Substitutions in a nanobody designed against a YbjN domain-containing protein

The target was a YbjN domain-containing protein from Catalimonadaceae: MDLLQFLQNLAEELEGSFSEYDEHTSVIVVPMKDGRFQSVQGKIHSLDDQDTKMITFTSKVCPYYHQMDLVDFMTENKKMIFSKFTVDNTFIKTEASVFLEFVSDHNKNFLKDMIHEVAEMADKWEHKLTGLDVF

The starting nanobody, numbered sequentially along the chain, was: QVQLVESGGGLVQAGGSLRLSCAASGSISSFYRMGWYRQAPGKQRELVAAIIFGVSINYADSVKGRFTLSRDNAKNTVYLQMNSLKPEDTAVYYCNVLKGRDYWGQGTQVTVSS

Modelled complex:
Amino acid sequence: MDLLQFLQNLAEELEGSFSEYDEHTSVIVVPMKDGRFQSVQGKIHSLDDQDTKMITFTSKVCPYYHQMDLVDFMTENKKMIFSKFTVDNTFIKTEASVFLEFVSDHNKNFLKDMIHEVAEMADKWEHKLTGLDVF
Amino acid sequence: QVQLVESGGGLVQAGGSLRLSCAASGSISSFYRMGWYRQAPGKQRELVAAIIFGVSINYADSVKGRFTLSRDNAKNTVYLQMNSLKPEDTAVYYCNVLKGRDYWGQGTQVTVSS
Repeated sequence: MDLLQFLQNLAEELEGSFSEYDEHTSVIVVPMKDGRFQSVQGKIHSLDDQDTKMITFTSKVCPYYHQMDLVDFMTENKKMIFSKFTVDNTFIKTEASVFLEFVSDHNKNFLKDMIHEVAEMADKWEHKLTGLDVF
Repeated sequence: QVQLVESGGGLVQAGGSLRLSCAASGSISSFYRMGWYRQAPGKQRELVAAIIFGVSINYADSVKGRFTLSRDNAKNTVYLQMNSLKPEDTAVYYCNVLKGRDYWGQGTQVTVSS
């Protein structure tokens, strides 16, 4: 089973959907509570030795601006099991990385839990920012 | 801790205007969301308008085109300009900030008479 077929099967087991963007980038859409959905991007990249490949799963939370106080996201990181909030110059994201060889049936349940946490924590905070649930 | 001070509420005839102000302790640029909610008697508190910093300004459908949310970062203040007011806009208006948790002002009464 090739990598893309494995990720598609995994997305189906999460009751979501799978899309390939290009040969190194895929998206898994994961159902969340209240009929929402969250997209998780999987991106393949090589380490410096060129023989070792990683896949990084990310989900967007919100745009980042440099005056933003990040302490709440850092505090939330202590509670997360498989993934962390990260920031780049553009976005706050949830993120987890594994060696590409780890993406196999032997690790399927771990991968499902990891991808679900990436989605769920991004969805939770993205929805919190809307202000619709402050009651 | 964030302290919020609302002002600008009052009584106004239908079709009139009011401008609400909310001054915050501390830099509003560090907040995740800042804006206004309202609560009419016997109803749930509802979002009126909010700035989600770095993302958007969101308005309730019932106020779009009539209300405008703006900010002054130097004064750590957001403003709600309320035009074309209707009796159904009568409520207590609360300033709200999200920074780690939600912070609320004490509320300011807006009453729109027919």

Every structure and binding outcome reported here was computed, and none was measured.

(1) The first mutant combined Ile52Leu in CDR2 with Gly100Leu in CDR3. The starting design, its parent sequence, had no reliable docking arrangement, so neither residue had assignable contacts. For this pair, the model expected binding to hold. The mutant could not be placed reliably either, and the parent was retained.

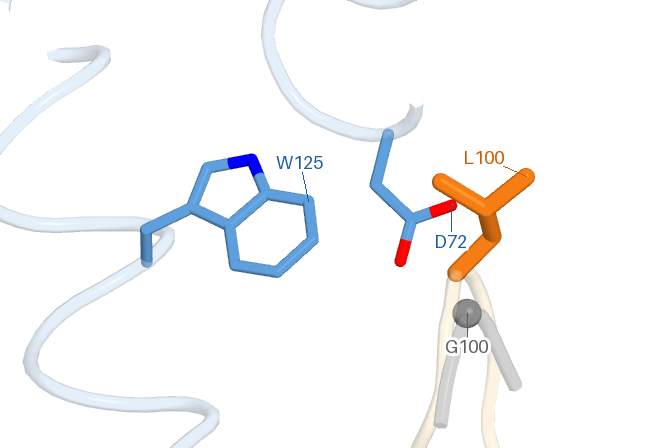
Gly100Leu near target Asp72 and Trp125, with the old side chain in gray, the new one in orange and target residues in blue. Only one of the repeated predictions is pictured each time, with dashes for its possible hydrogen bonds; a bond that most other predictions lack is treated as absent in the text.

(2) Phe53Leu in CDR2 was paired with Arg101Gly in CDR3, again at positions without assignable contacts. According to the model, the pair likely enhanced binding, and the mutant became the parent sequence. A defined complex emerged, with Leu53 against target Cys62, Tyr65, Met68 and Leu129 and Gly101 making no persistent contact. Leucine may have suited this hydrophobic patch, or removing arginine may have relieved an obstruction; the effects were not separated.

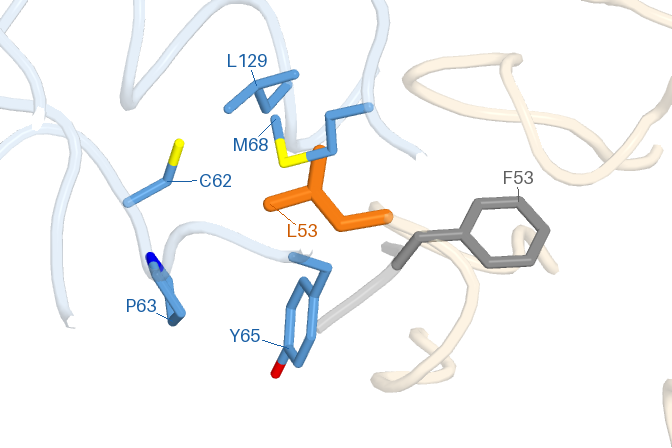
Phe53Leu among target Cys62, Pro63, Tyr65, Met68 and Leu129.

(3) Tyr32Leu in CDR1 was combined with Asp102Ser in CDR3. Tyr32 had hydrogen-bonded to target Asp72 and the Asp69 backbone while resting against Asp72, Phe73, Trp125 and Leu129; Asp102 had no lasting contact. This mutant was predicted to bind less tightly than the parent sequence and was discarded. Its placement became uncertain, and this mutant alone could not show which substitution was responsible.

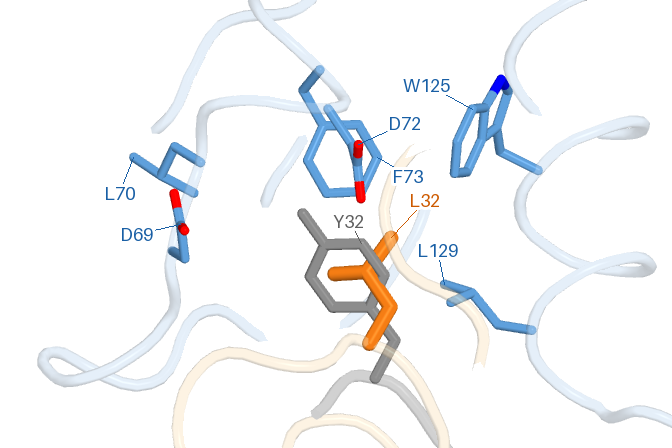
Tyr32Leu with target Asp69, Asp72, Phe73, Trp125 and Leu129.

(4) Tyr32Leu was next made alone, replacing the same hydrogen-bonding ring. Relative to the parent sequence, predicted affinity was raised, and the substitution was carried forward. Leu32 kept the packing against target Asp72, Phe73, Trp125 and Leu129 without the hydrogen bonds, and binder Arg45 gained a backbone-to-backbone hydrogen bond with target Phe135. Hydrophobic fit apparently mattered more here than the hydroxyl group. The result also implicated Asp102Ser in the preceding loss.

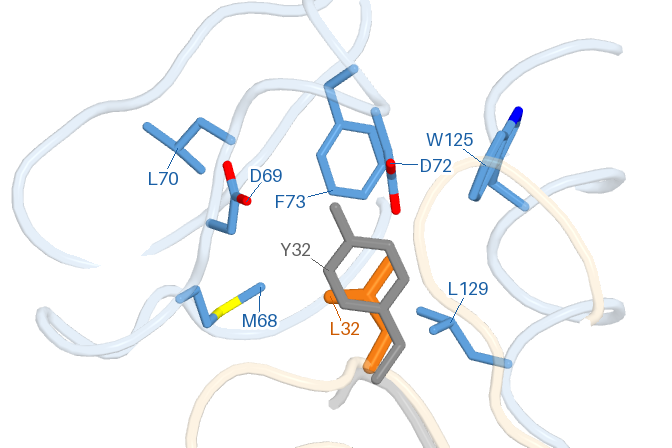
Tyr32Leu with target Met68, Asp72, Phe73, Trp125 and Leu129.

(5) Ser30Asn in CDR1 accompanied Leu53Tyr. Ser30 had grazed target Gln67 and Asp69, while Leu53 lay against Cys62, Tyr65, Met68 and Leu129. In modelled binding, the mutant was impaired, and it was set aside. Asn30 rested on Asp69 and Tyr53 kept the leucine's partners, so the contacts offered no clear explanation. An aromatic ring may have been too bulky at position 53, but neither substitution was isolated.

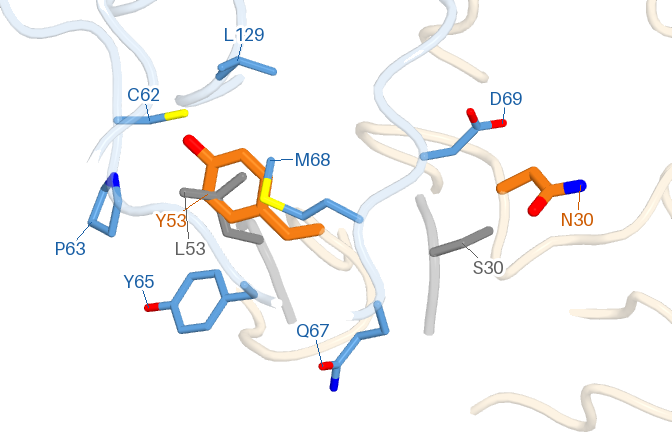
Leu53Tyr and Ser30Asn with target Cys62, Tyr65, Gln67, Met68, Asp69 and Leu129.

(6) Leu32Ile was joined with Gly100Lys. Leu32 had occupied the surface formed by target Asp72, Phe73, Trp125 and Leu129, and the Gly100 backbone had hydrogen-bonded to Asp72. The pair appeared to leave predicted affinity much lower, and the parent sequence stood. No dependable complex remained, although lysine offered a charge complementary to Asp72. Either branching near the backbone at position 32 or added bulk at position 100 could have disturbed the fit.

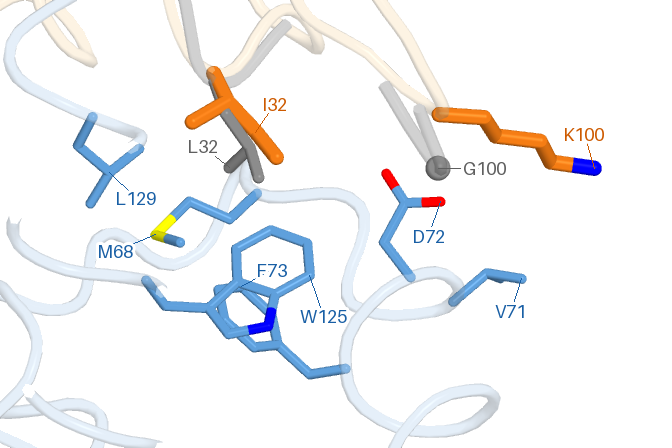
Leu32Ile and Gly100Lys with target Asp72, Phe73, Trp125 and Leu129.

(7) Arg33Asp in CDR1 was made with Gly100Tyr. Arg33 had hydrogen-bonded to the backbone of target Lys128 and lain against Gly131, while Gly100 bonded to Asp72. The model expected binding to fall sharply, and the mutant was dropped. It had no settled position on the target. Aspartate could not replace arginine as a donor to a backbone carbonyl, though tyrosine at position 100 might equally have caused the loss.

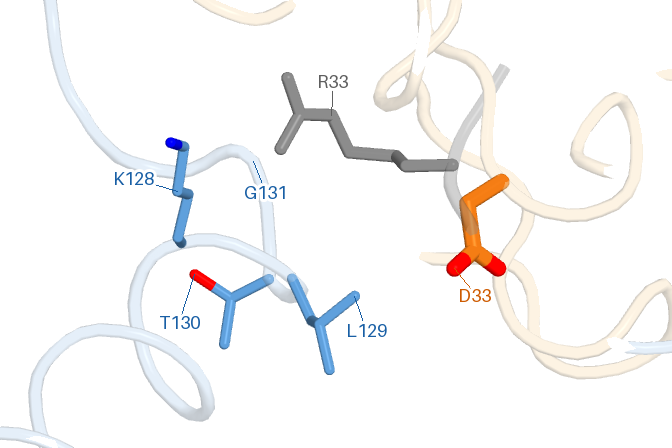
Arg33Asp, overlaid on the parent's pose, with target Lys128, Leu129, Thr130 and Gly131.

(8) Ile52Leu alone altered a side chain that had rested on target Leu129 and Thr130. From the model's assessment, it likely diminished binding, and Ile52 was kept. Leu52 only brushed those residues. Binder Tyr37 and Trp104 gained contact with target Val134, but Gln44 lost it, and Tyr37 and Arg45 lost their interactions with Phe135. Isoleucine's β-branch probably met the target helix better than leucine's more distant fork.

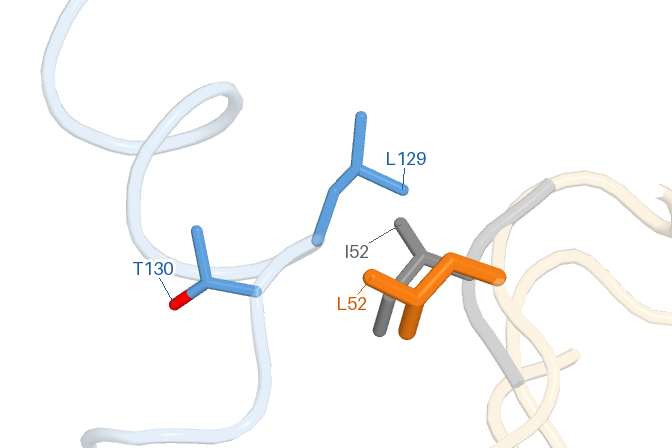
Ile52Leu beside target Leu129 and Thr130.

(9) Leu98Tyr and Asp102Gly both lay in CDR3. Leu98 had pressed against target Lys128 and Leu129, and Asp102 had lightly touched Lys128 and Phe135. The mutant was predicted to bind far less tightly than the parent sequence and was not retained. Its docking was unresolved. Tyrosine may have crowded the helix, or glycine may have removed a useful charge and loosened the loop.

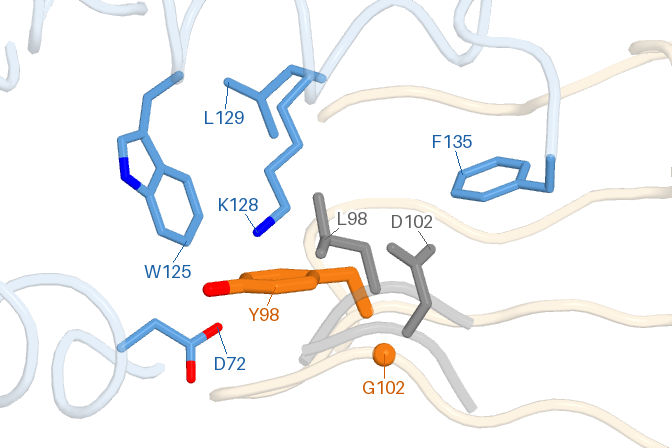
Leu98Tyr and Asp102Gly, overlaid on the parent's pose, with target Trp125, Lys128, Leu129 and Phe135.

(10) Asp102Glu lengthened the acidic side chain that skimmed target Lys128 and Phe135. Computed affinity was raised relative to the parent sequence, which this mutant replaced. Glu102 made the same marginal contacts, leaving the gain unexplained. A longer reach toward the positive charge of Lys128 was plausible and agreed with the losses in mutants carrying serine or glycine here, but no salt bridge was seen.

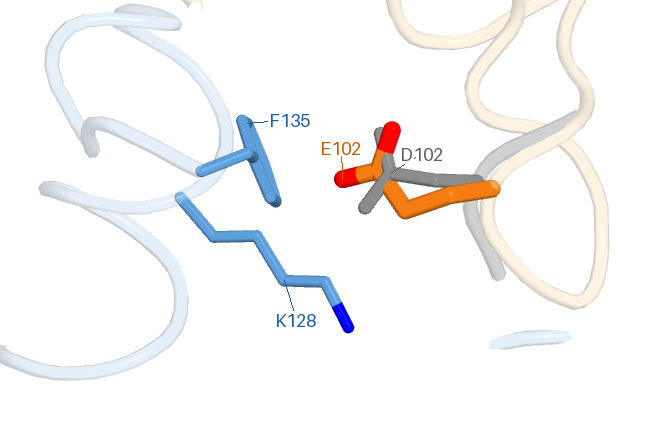
Asp102Glu near target Lys128 and Phe135.

(11) Ser56Ile changed a CDR2 residue with no consistent target contact. Predicted binding was impaired, and serine was kept. Ile56 scarcely reached target Tyr65. Contacts of binder Tyr37, Gln44 and Glu102 shifted around target Val134 and Phe135, and the Arg45 backbone bond to Phe135 disappeared. The added hydrophobic group probably stayed too exposed to offset this disturbance.

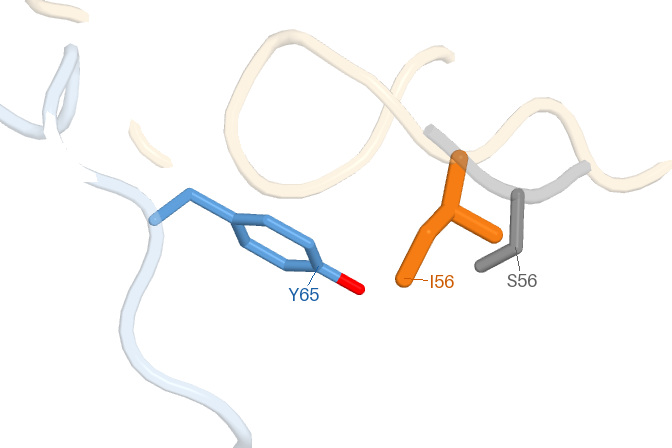
Ser56Ile near target Tyr65.

(12) Gly100Ile alone replaced the glycine whose backbone bonded to target Asp72. It seemed to leave modelled affinity far lower, and the parent sequence was unchanged. Ile100 lay against Asp72 without that hydrogen bond, and binder Tyr37 lost its packing against target Gly131. Glycine's small size or backbone freedom probably allowed the close approach, which could also account for the losses with lysine and tyrosine here.

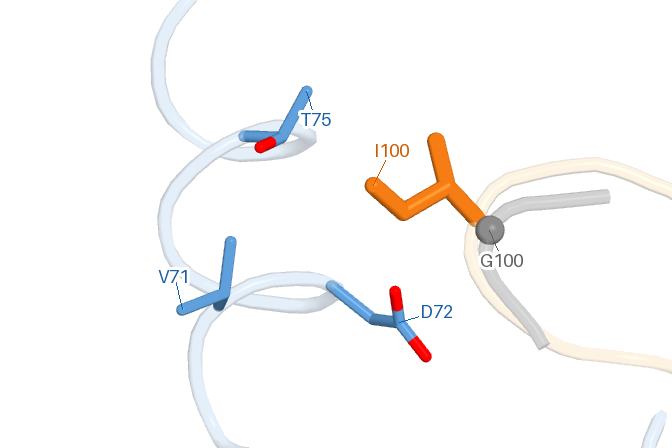
Gly100Ile with target Val71, Asp72 and Thr75.

(13) Asn58Ile in CDR2 removed an amide that had hydrogen-bonded to the backbone of target Thr130. For this substitution, the model expected binding to fall steeply, and Asn58 was retained. The mutant had no trustworthy docking arrangement. An isoleucine side chain cannot form hydrogen bonds, so the loss suggested that the amide helped anchor the nanobody at the end of the target helix.

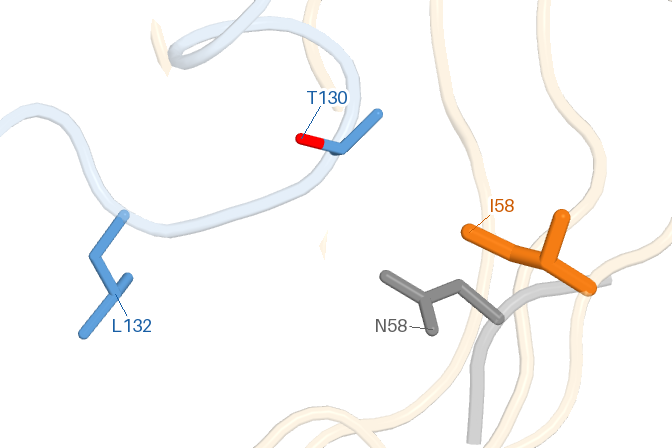
Asn58Ile near target Thr130 and Leu132.

(14) Asn58Tyr and Gly100Leu replaced the residues bonded to the target's Thr130 backbone and Asp72, respectively. By the model's account, they likely diminished binding greatly, and neither was kept. The complex was again undefined. Both positions had already proved sensitive individually, so either substitution might have sufficed.

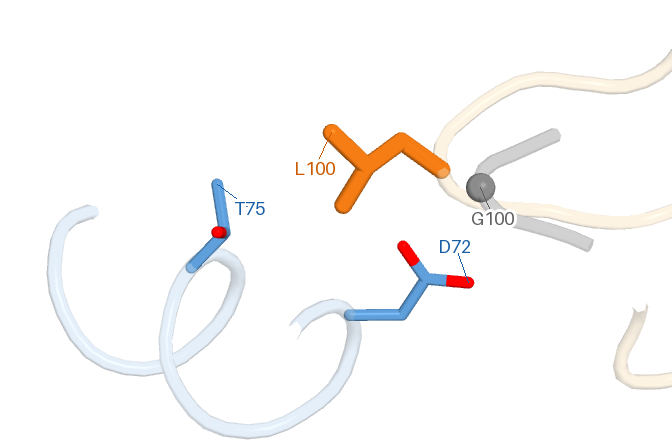
Gly100Leu near target Asp72 and Thr75.

(15) Ile52Val shortened a side chain that, in the current parent sequence, lay against target Leu129. The mutant was predicted to bind about as tightly as the parent, which was retained. Val52 preserved the contact. Since valine is β-branched like isoleucine, whereas leucine is not, shape near the backbone seemed to matter more than length.

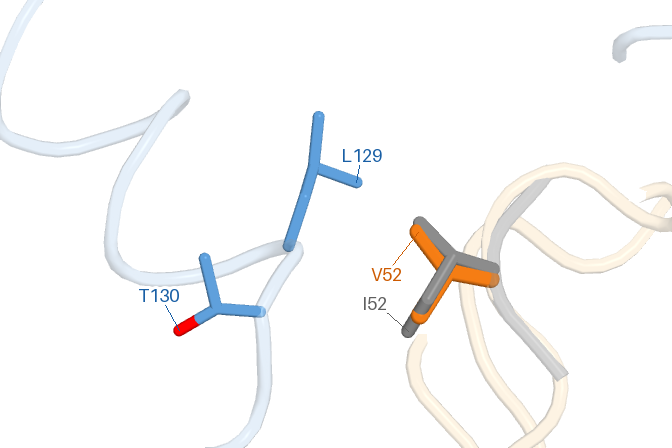
Ile52Val beside target Leu129 and Thr130.

(16) Ser29Thr in CDR1 was combined with Lys99Ser in CDR3. Ser29 had grazed target Gln67, and Lys99 had formed a salt bridge with Asp69. Relative to the parent sequence, predicted affinity was raised, and both substitutions were adopted. Thr29 still only grazed Gln67, while Ser99 hydrogen-bonded to Asp69. Binder Ser30 gained a backbone-to-backbone bond with Asp69, the Gly101 backbone bonded to Asp72, and Leu32 took over from Leu53 in contacting Met68. The shorter serine may have let both loops settle closer, although its contribution was not separated from that of Thr29.

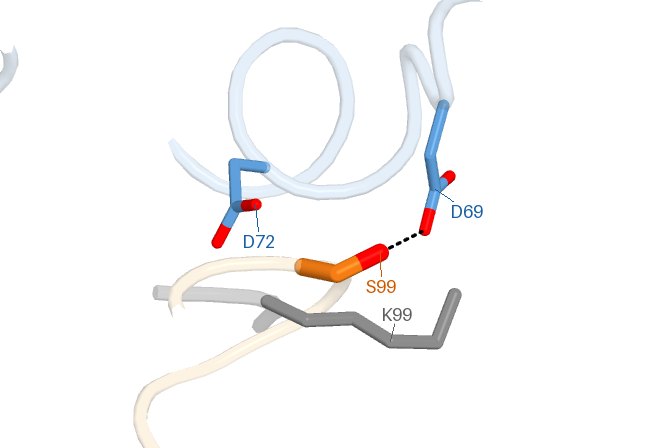
Lys99Ser with target Asp69 and Asp72.

(17) Ser99Gly and Gly100Ser exchanged neighboring residues that had hydrogen-bonded to target Asp69 and Asp72, respectively. In computed binding, the mutant was severely impaired, and it was discarded. It could not be placed with confidence. Loss of the hydroxyl at position 99, or even a small side chain at position 100, could have disrupted the loop's approach to the aspartates.

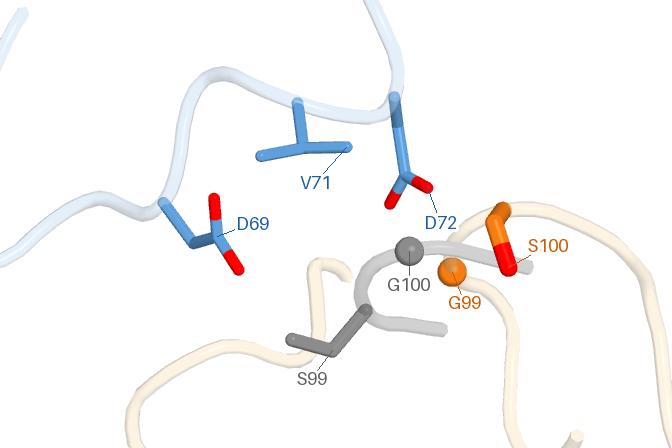
Ser99Gly and Gly100Ser with target Asp69, Val71 and Asp72.

(18) Thr29Asn altered a residue in marginal contact with target Gln67. It appeared to leave predicted affinity lower, and threonine was kept. Asn29 had no persistent target contact. So faint an interaction hardly explained the loss, which may instead have reflected a change in CDR1 conformation.

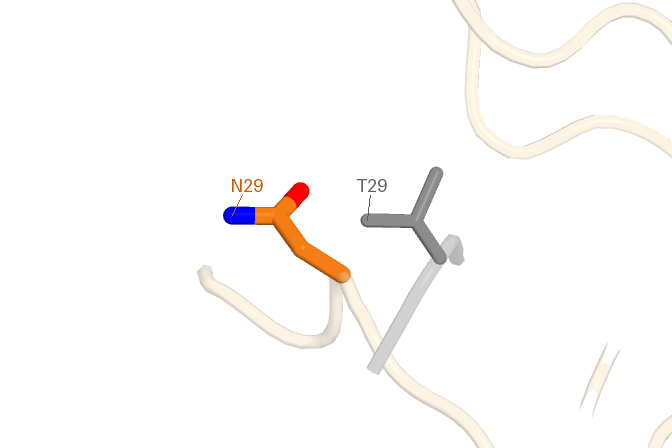
Thr29Asn, with no target residue close enough to be drawn.

The best design overall was mutant 16, which carried Ser29Thr, Tyr32Leu, Phe53Leu, Lys99Ser, Arg101Gly and Asp102Glu. It had a confidently modelled interface and was predicted to bind far better than the starting nanobody.

Its sequence was: QVQLVESGGGLVQAGGSLRLSCAASGSITSFLRMGWYRQAPGKQRELVAAIILGVSINYADSVKGRFTLSRDNAKNTVYLQMNSLKPEDTAVYYCNVLSGGEYWGQGTQVTVSS

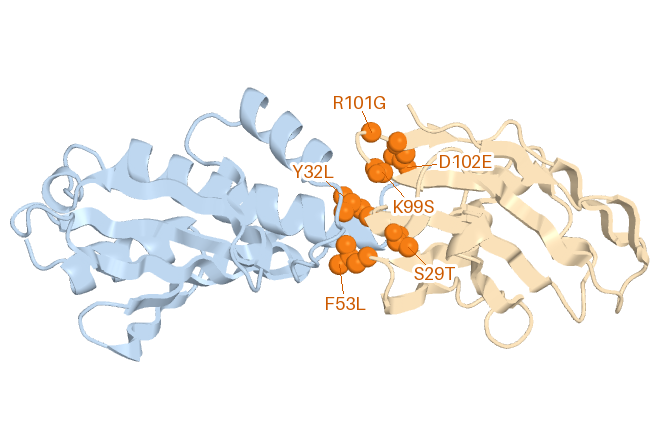
The final complex, with the target in pale blue, the binder in pale orange and side chains that differ from the start as orange spheres.

Overall, the predictions favored aliphatic side chains against the target's hydrophobic surface. Binder Leu32 covered target Met68, Phe73 and Leu129, Leu53 met Cys62, Tyr65 and Leu129, and Leu98 lay against Trp125 and Lys128. Position 52 suited a β-branched residue, isoleucine or valine, beside Leu129.

Around this core, the predictions favored precisely placed hydrogen bonds. Target Asp69 was engaged by binder Ser99 and the Ser30 backbone, and Asp72 by the backbones of Gly100 and Gly101. Binder Asn58, Arg33 and Tyr37 bonded to the target backbone at Thr130, Lys128 and Gly131, respectively, while framework Gln44 and Arg45 lay against Phe135. At the binder's periphery, glutamate was preferred at position 102 and threonine over asparagine at position 29.

The predictions argued most strongly against adding a side chain at binder position 100 or replacing the Asn58 amide with a hydrophobic group. They also disfavored leucine at 52 and isoleucine at 56 and, on the weaker evidence of paired substitutions, tyrosine at 53 or 98, aspartate at 33 and loss of the negative charge at 102.